How does an antibody hold a site built from small nonpolar side chains, exposed backbone and scattered charges? On this Roadblock/LAMTOR2 domain-containing protein from Actinomycetota, a helix offers alanine, valine and leucine beside two glutamates, then turns through a loop into a strand, both carrying arginine. All structures here are computed rather than measured, so read every effect on binding as a prediction.

Target sequence: MEPKAALDELTELSSQIEAAAILDDEAGVAASTFADSTRAERFADVVRKLLHAAEEVAGRAPARLRAATSGGSVFVVREGGRTIAATTGRSPTVGLVLYDLRTCLRSLEGDVVEEARAAG

Starting antibody Fv: VH: QVQLVQSGAEVKKPGASVKVSCKASGYTFTDYLMNWMRQAPGQGLEWMGWILPKLRLMTYADKFQGRVTFTLDTSISTAYMELSRLRSDDTAVYYCARGIGPRVDISEYWGQGTLVTVSS VL: DVVMTQSPLSLPVTLGQPASISCRSSQSLLNKKGKTKLHWYLQKPGQSPQLLIYLASNRASGVPDRFSGSGSGTDFTLKISRVEAEDVGVYYCMQSVEYPDTFGQGTKLEIK

Structure prediction before any mutation:
Amino acid sequence: MEPKAALDELTELSSQIEAAAILDDEAGVAASTFADSTRAERFADVVRKLLHAAEEVAGRAPARLRAATSGGSVFVVREGGRTIAATTGRSPTVGLVLYDLRTCLRSLEGDVVEEARAAG
Amino acid sequence: QVQLVQSGAEVKKPGASVKVSCKASGYTFTDYLMNWMRQAPGQGLEWMGWILPKLRLMTYADKFQGRVTFTLDTSISTAYMELSRLRSDDTAVYYCARGIGPRVDISEYWGQGTLVTVSS
Amino acid sequence: DVVMTQSPLSLPVTLGQPASISCRSSQSLLNKKGKTKLHWYLQKPGQSPQLLIYLASNRASGVPDRFSGSGSGTDFTLKISRVEAEDVGVYYCMQSVEYPDTFGQGTKLEIK
Repeated sequence: MEPKAALDELTELSSQIEAAAILDDEAGVAASTFADSTRAERFADVVRKLLHAAEEVAGRAPARLRAATSGGSVFVVREGGRTIAATTGRSPTVGLVLYDLRTCLRSLEGDVVEEARAAG
Repeated sequence: QVQLVQSGAEVKKPGASVKVSCKASGYTFTDYLMNWMRQAPGQGLEWMGWILPKLRLMTYADKFQGRVTFTLDTSISTAYMELSRLRSDDTAVYYCARGIGPRVDISEYWGQGTLVTVSS
Repeated sequence: DVVMTQSPLSLPVTLGQPASISCRSSQSLLNKKGKTKLHWYLQKPGQSPQLLIYLASNRASGVPDRFSGSGSGTDFTLKISRVEAEDVGVYYCMQSVEYPDTFGQGTKLEIK
């Protein structure tokens, strides 16, 4: 599935995700739900700073991060050289949000497998 | 002196949730990474994740993904671990532990442990 | 996950004699910053774990100098030069190079 289409599906299926972005291996914005590229890039900067902070503190950035704020949360999921991040309100269902983000990342890979099966 | 004092033992039924508290004293609570571990009866130790209070930045071990939540009340220097949808194999002593330095996840000071028993 | 294997699992020792505990990891514990992320803990009977050695060879605060750690790569050793009664308990090695952090099975040290 194309990154933008995957994000559109993610936000349709999840009532808790307010905004999201997919970052490439270079941490550039591959797709986002933000109205303009300036907001998307500011969000990507926040995500990079969170990943950097985790690396500094623990010597390694984990595959799953959450930063809780007074206004909500930022979630970061990394898998297969890709990163997805999203914002939520104050009381997210953490497990569901992380599951939905991981599923979204995997849908980018699953397009090849699903297309092959449909053709057979 | 650095101390971590945990909440008392709990008995829960399968499907319930438990919230363990860890009250810190003797240091600047927000400057140190907090680890959470558990130890099933007669078993070794198992890492559950960490939280960095200054940024409210956290990660969970994959095994507990979707069931564990870390929270804080910085006004009383207290960290919390909540585990939901409890199963009998969640019976364990749960520990909080503070990192050896402000930016290191090596656990130096441990709470006294909280026994959580899950039985029908 | 990084598998941590300790030997022996049970270690009876006479007071005043040396003791040695081995820990082997399924992969190198050297991180990209050149730190060996291997740590040793002691859990005395009825107590929470306490840190003994961090980063393979550094003694934690208050740990007697009869405890020493050594090793690199995948093979590590904790030594006690002269065992005292207070050293009884279960010793764990632990790695923090890859998520999730993992512990060895433990070595129970007992006085004969």

Antibody residues are marked HC (heavy chain) or LC (light chain) and numbered sequentially along each chain; unmarked residues belong to the target. At the start, CDR-H2 lies against the helix and strand, while CDR-H3 and CDR-L3 meet the helix end and loop.

## Trial 1: HC D105N

In the presence of HC D105N, predicted binding appears greatly enhanced. The aspartate in CDR-H3 rests against A58 and forms a salt bridge with R60. Asparagine only grazes V57 and A58, and neighboring HC V104 loses its backbone hydrogen bond to V57. These losses do not explain the gain, although a neutral amide may be cheaper to shield from water beside a nonpolar patch. The swap is carried forward.

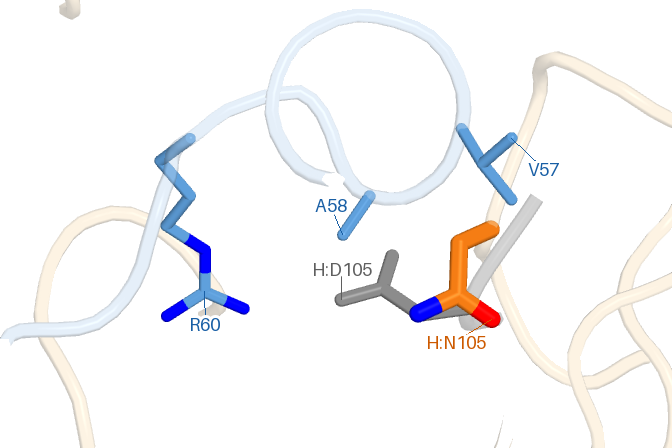
HC D105N is shown with the old side chain in gray, the new one in orange, and target V57, A58 and R60 in blue. Each close-up shows one of several predicted models, with close polar atoms joined by dashes; the text counts only contacts that most of the models share.

## Trial 2: HC L33Y, HC R56I

Versus the best design so far, the variant with HC L33Y and HC R56I is predicted to be much the weaker binder. HC L33 in CDR-H1 covers V57 and A58, while HC R56 in CDR-H2 pairs backbone to backbone with A68. The variant cannot be placed reliably, so its contacts are unknown and neither swap can be singled out.

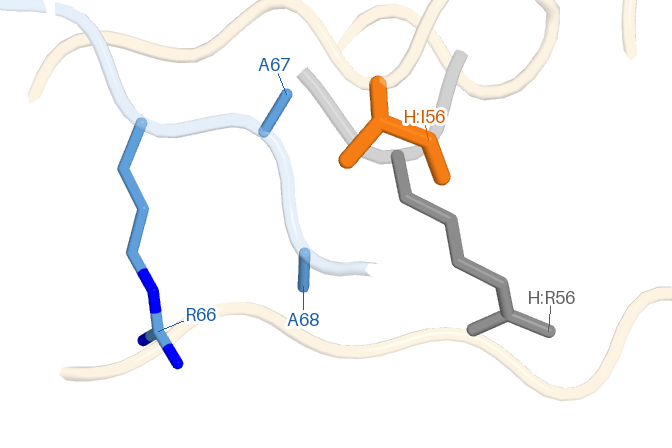
HC R56I is laid onto the earlier design's pose, beside target R66, A67 and A68.

## Trial 3: HC L57Q

With HC L57Q, the antibody is expected to grip the target far worse. This CDR-H2 leucine nestles against L50, L65 and A67, spanning helix and strand. Glutamine yields no trustworthy pose. Its size is similar, so the likely problem is a polar amide facing side chains that cannot hydrogen-bond to it.

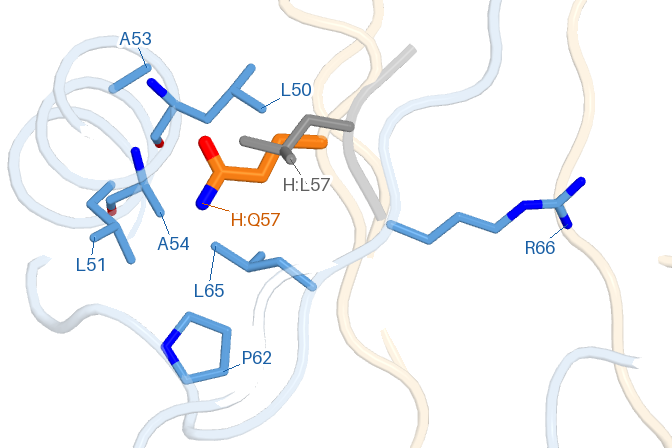
HC L57Q is overlaid on the earlier pose, with target L50, A54 and L65 among the residues drawn.

## Trial 4: HC R56S, LC S96Y, LC D101S

The computed affinity with HC R56S, LC S96Y and LC D101S falls far below that of the best design so far. HC S56 preserves the backbone pairing with A68 and adds a hydrogen bond there. In CDR-L3, LC Y96 trades a hydrogen bond to R60 for contact with V57 and A58, and LC S101 gives up a salt bridge to R60. HC W50 also shifts from A58 and P62 to V57. A looser hold on the target loop may be responsible.

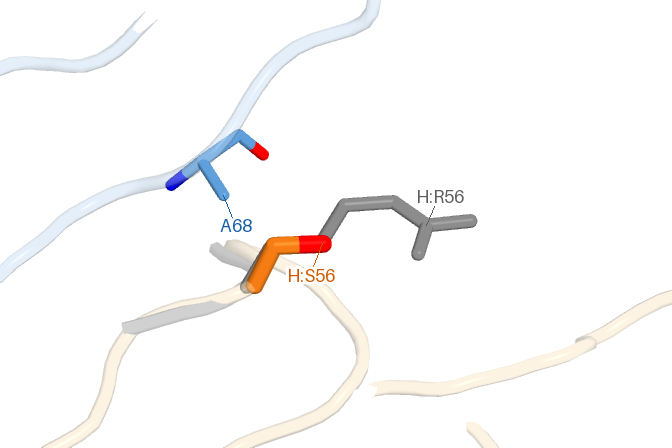
HC R56S is shown beside target A68.

## Trial 5: HC R103T, HC I106V

With HC R103T and HC I106V present in CDR-H3, modeled binding appears enhanced. Threonine gives up the arginine's salt bridge to E56 and merely brushes E56 and V57. Neither isoleucine nor valine at HC 106 touches the target consistently. The contacts leave this gain unexplained, and both swaps are carried forward.

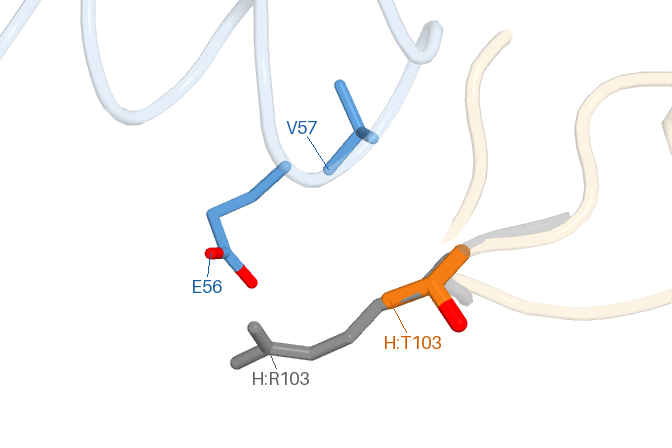
HC R103T is shown near target E56 and V57.

## Trial 6: HC T59W, LC Y99W

Against the best design so far, the variant with HC T59W and LC Y99W is predicted to bind far more weakly. Both original residues lean on P62 and hydrogen-bond to target backbone, HC T59 at R64 and LC Y99 at R60. No dependable pose emerges for the variant. Two bulky indoles may be more than this turn can accommodate.

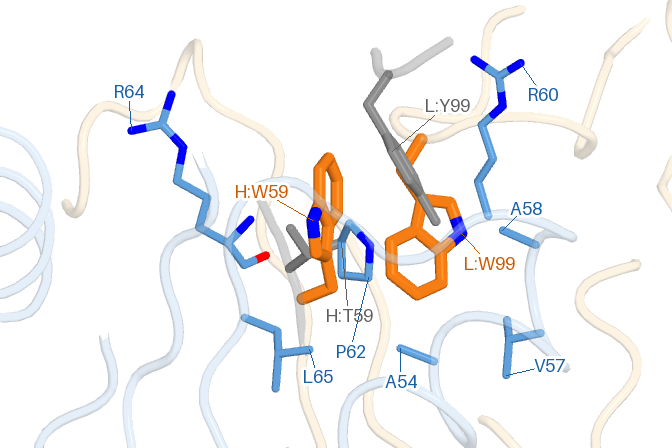
LC Y99W and HC T59W are shown around target R60, P62 and R64.

## Trial 7: HC L55W, HC L57F, LC D101E

With HC L55W, HC L57F and LC D101E, the predicted grip is far worse. HC L55 only skims the target, HC L57 sits among L50, A54, L65 and A67, and LC D101 pairs with R60. All three side chains grow, so crowding is plausible, but the variant's placement is too uncertain to confirm it.

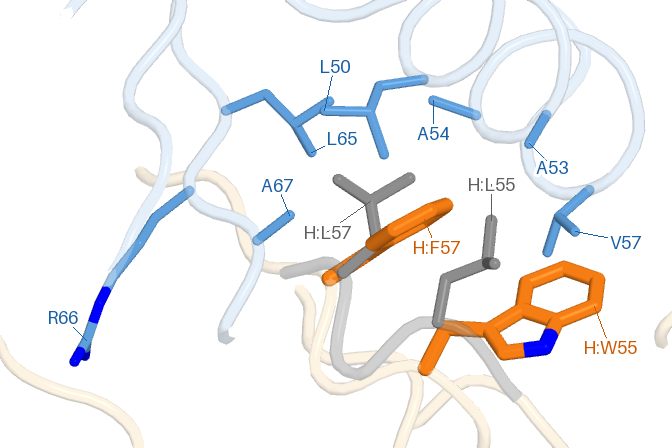
HC L57F and HC L55W are shown with target L50, A53, L65 and A67.

## Trial 8: HC L33I, HC L55F, HC N105I

The expected affinity conferred by HC L33I, HC L55F and HC N105I trails that of the best design so far by a wide margin. HC I33 keeps contact with V57 and A58, HC F55 settles on A53, and HC I105 presses against V57 and A58, which asparagine only grazes. Nothing in these contacts explains the drop: extra nonpolar contact does not guarantee improvement.

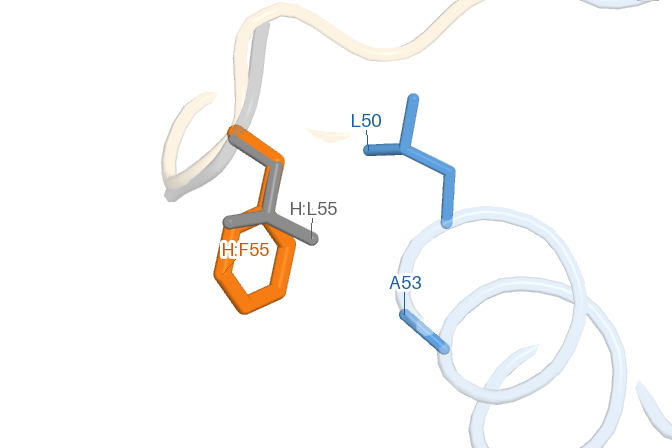
HC L55F is shown next to target L50 and A53.

## Trial 9: HC L33R, HC T59M

In the presence of HC L33R and HC T59M, predicted binding appears sharply diminished. Arginine brings a charge to a position facing nonpolar V57 and A58. Methionine removes the hydroxyl with which threonine can bond to the R64 backbone. Either could be costly, though without a reliable pose both explanations remain inferences.

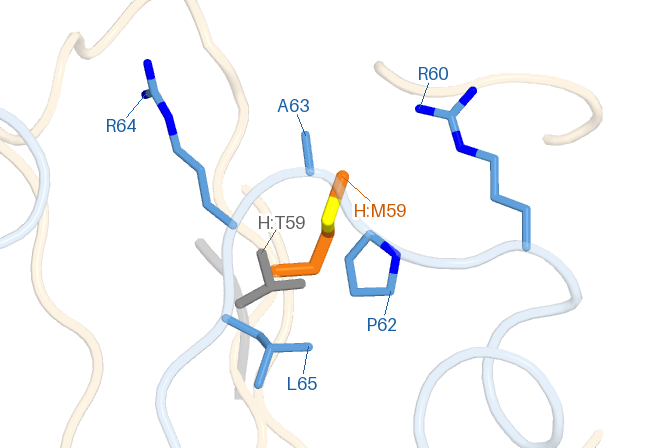
HC T59M is shown near target P62, R64 and L65.

## Trial 10: HC L33N, HC R56G

The variant with HC L33N and HC R56G is modeled as a much weaker binder than the best design so far. Asparagine scarcely reaches V57, whereas leucine covers V57 and A58. Glycine retains the backbone bond to A68 but loses the packing there. HC W50 also leaves P62, and LC Y99 loses its bond to R60, suggesting a generally looser interface.

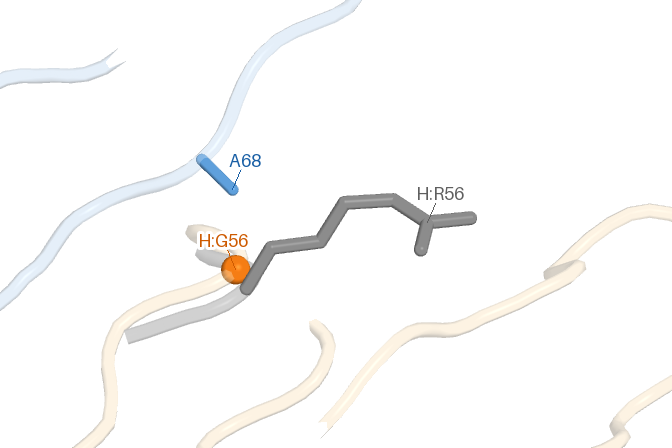
HC R56G is shown beside target A68.

## Trial 11: HC T103K, HC N105D, LC Y99F

With HC T103K, HC N105D and LC Y99F, the antibody is predicted to hold the target far less tightly. Lysine, like threonine, just brushes E56 and V57. Phenylalanine stays against R60, A61 and P62 but, lacking a hydroxyl, loses the bond to the R60 backbone. Aspartate restores its salt bridge with R60, yet this reverses trial 1 and probably contributes to the decline.

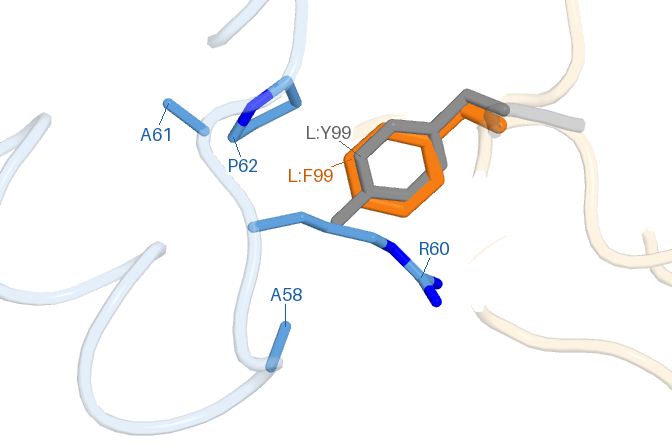
LC Y99F is shown with target R60, A61 and P62.

## Trial 12: HC L55V, HC N105S, LC Y99W

The predicted affinity with HC L55V, HC N105S and LC Y99W lags far behind that of the best design so far. The HC swaps shrink residues that touch the target lightly, while the LC swap replaces a tyrosine that both covers and bonds to the loop. The new contacts cannot be assigned with confidence. LC Y99W is a suspect shared with trial 6, but neither trial isolates it.

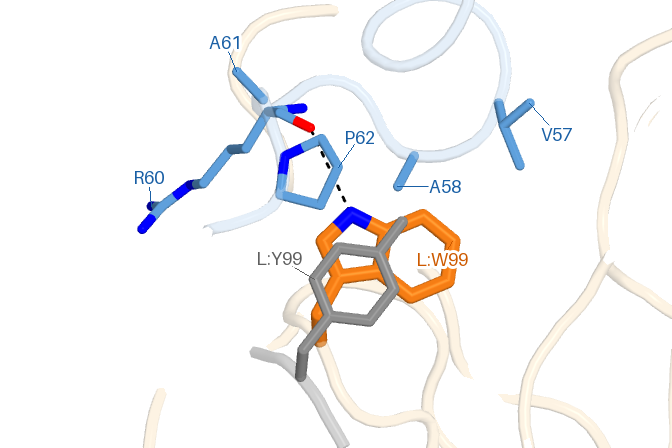
LC Y99W is shown near target A58, R60 and P62.

## Trial 13: HC R56W, HC M58Q

With HC R56W and HC M58Q in place, computed binding appears greatly diminished. Glutamine preserves methionine's backbone bond and packing with R66. Tryptophan still touches A68 but loses the backbone bond, and HC W50 slips off P62. A side chain may thus disturb backbone pairing in which it takes no direct part.

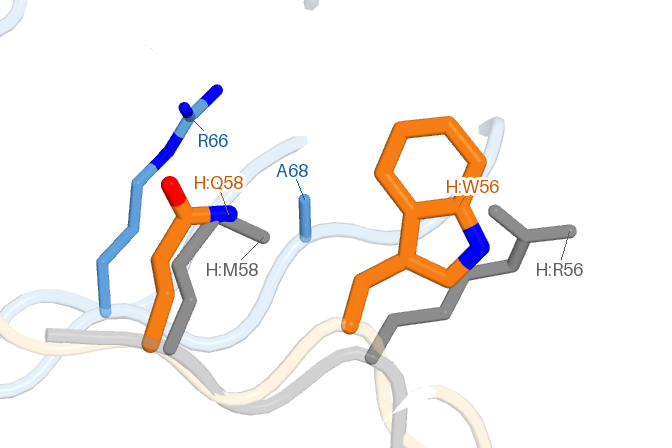
HC M58Q and HC R56W are shown alongside target R66 and A68.

## Trial 14: HC L33P, HC P102E, HC T103R

Versus the best design so far, the variant with HC L33P, HC P102E and HC T103R is predicted to be the stronger binder. HC P33 keeps contact with V57 but releases A58, and HC W50 moves from A58 and P62 to V57. HC E102 makes a backbone bond to E56, where proline only grazes V57. HC R103 replaces threonine's light touch with salt bridges to E55 and E56 and backbone bonds to E56 and G59, while HC V104 regains its bond to V57.

Removing proline's ring at HC 102 may let CDR-H3 fit around the helix end, though the swaps are not tested separately. All three are kept.

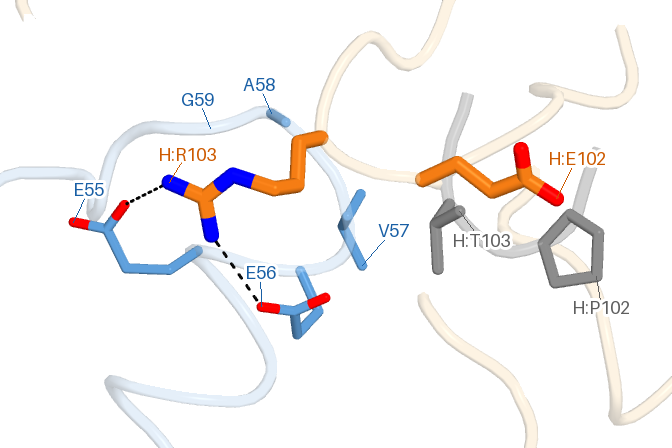
HC T103R and HC P102E are shown with target E55, E56 and G59, with the old binder laid onto the new pose.

## What the predictions favor

The best design overall comes from trial 14 and is predicted to bind far better than the start, with a confidently modeled interface. It carries HC L33P, HC P102E, HC D105N and HC I106V, with HC 103 back to arginine.

Final sequence: VH: QVQLVQSGAEVKKPGASVKVSCKASGYTFTDYPMNWMRQAPGQGLEWMGWILPKLRLMTYADKFQGRVTFTLDTSISTAYMELSRLRSDDTAVYYCARGIGERVNVSEYWGQGTLVTVSS VL: DVVMTQSPLSLPVTLGQPASISCRSSQSLLNKKGKTKLHWYLQKPGQSPQLLIYLASNRASGVPDRFSGSGSGTDFTLKISRVEAEDVGVYYCMQSVEYPDTFGQGTKLEIK

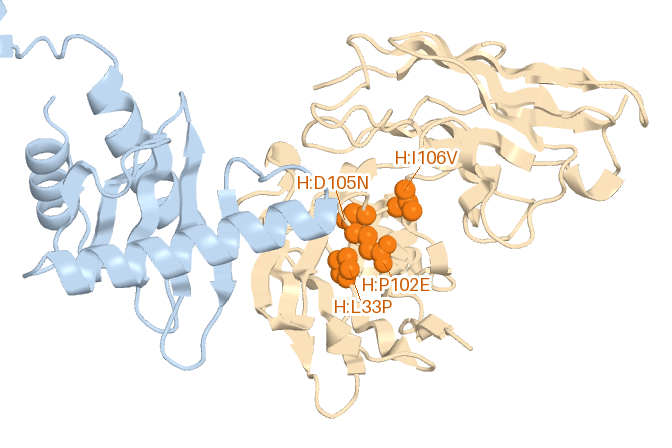
The final complex shows the target in pale blue and the binder in pale orange, with side chains that differ from the start as orange spheres.

The predictions favor nonpolar cover for the helix: leucine at HC 57 between L50 and L65, and HC P33, HC W50 and HC L52 around V57. Along the strand, they favor HC R56 and HC M58 pairing with the backbone of A68 and R66, with acidic HC D62 meeting R64. Beside P62, the hydroxyl-bearing HC T59 and LC Y99 combine packing with bonds to target backbone. At the helix end, they favor a CDR-H3 that bonds through its backbone, presents HC R103 to the glutamates, and has neutral asparagine at HC 105.

The clearest things to avoid are glutamine at HC 57 and aspartate at HC 105, despite the salt bridge that aspartate offers. Less certainly, since those swaps come in groups, the predictions also discourage bulkier side chains in CDR-H2 and replacing LC Y99.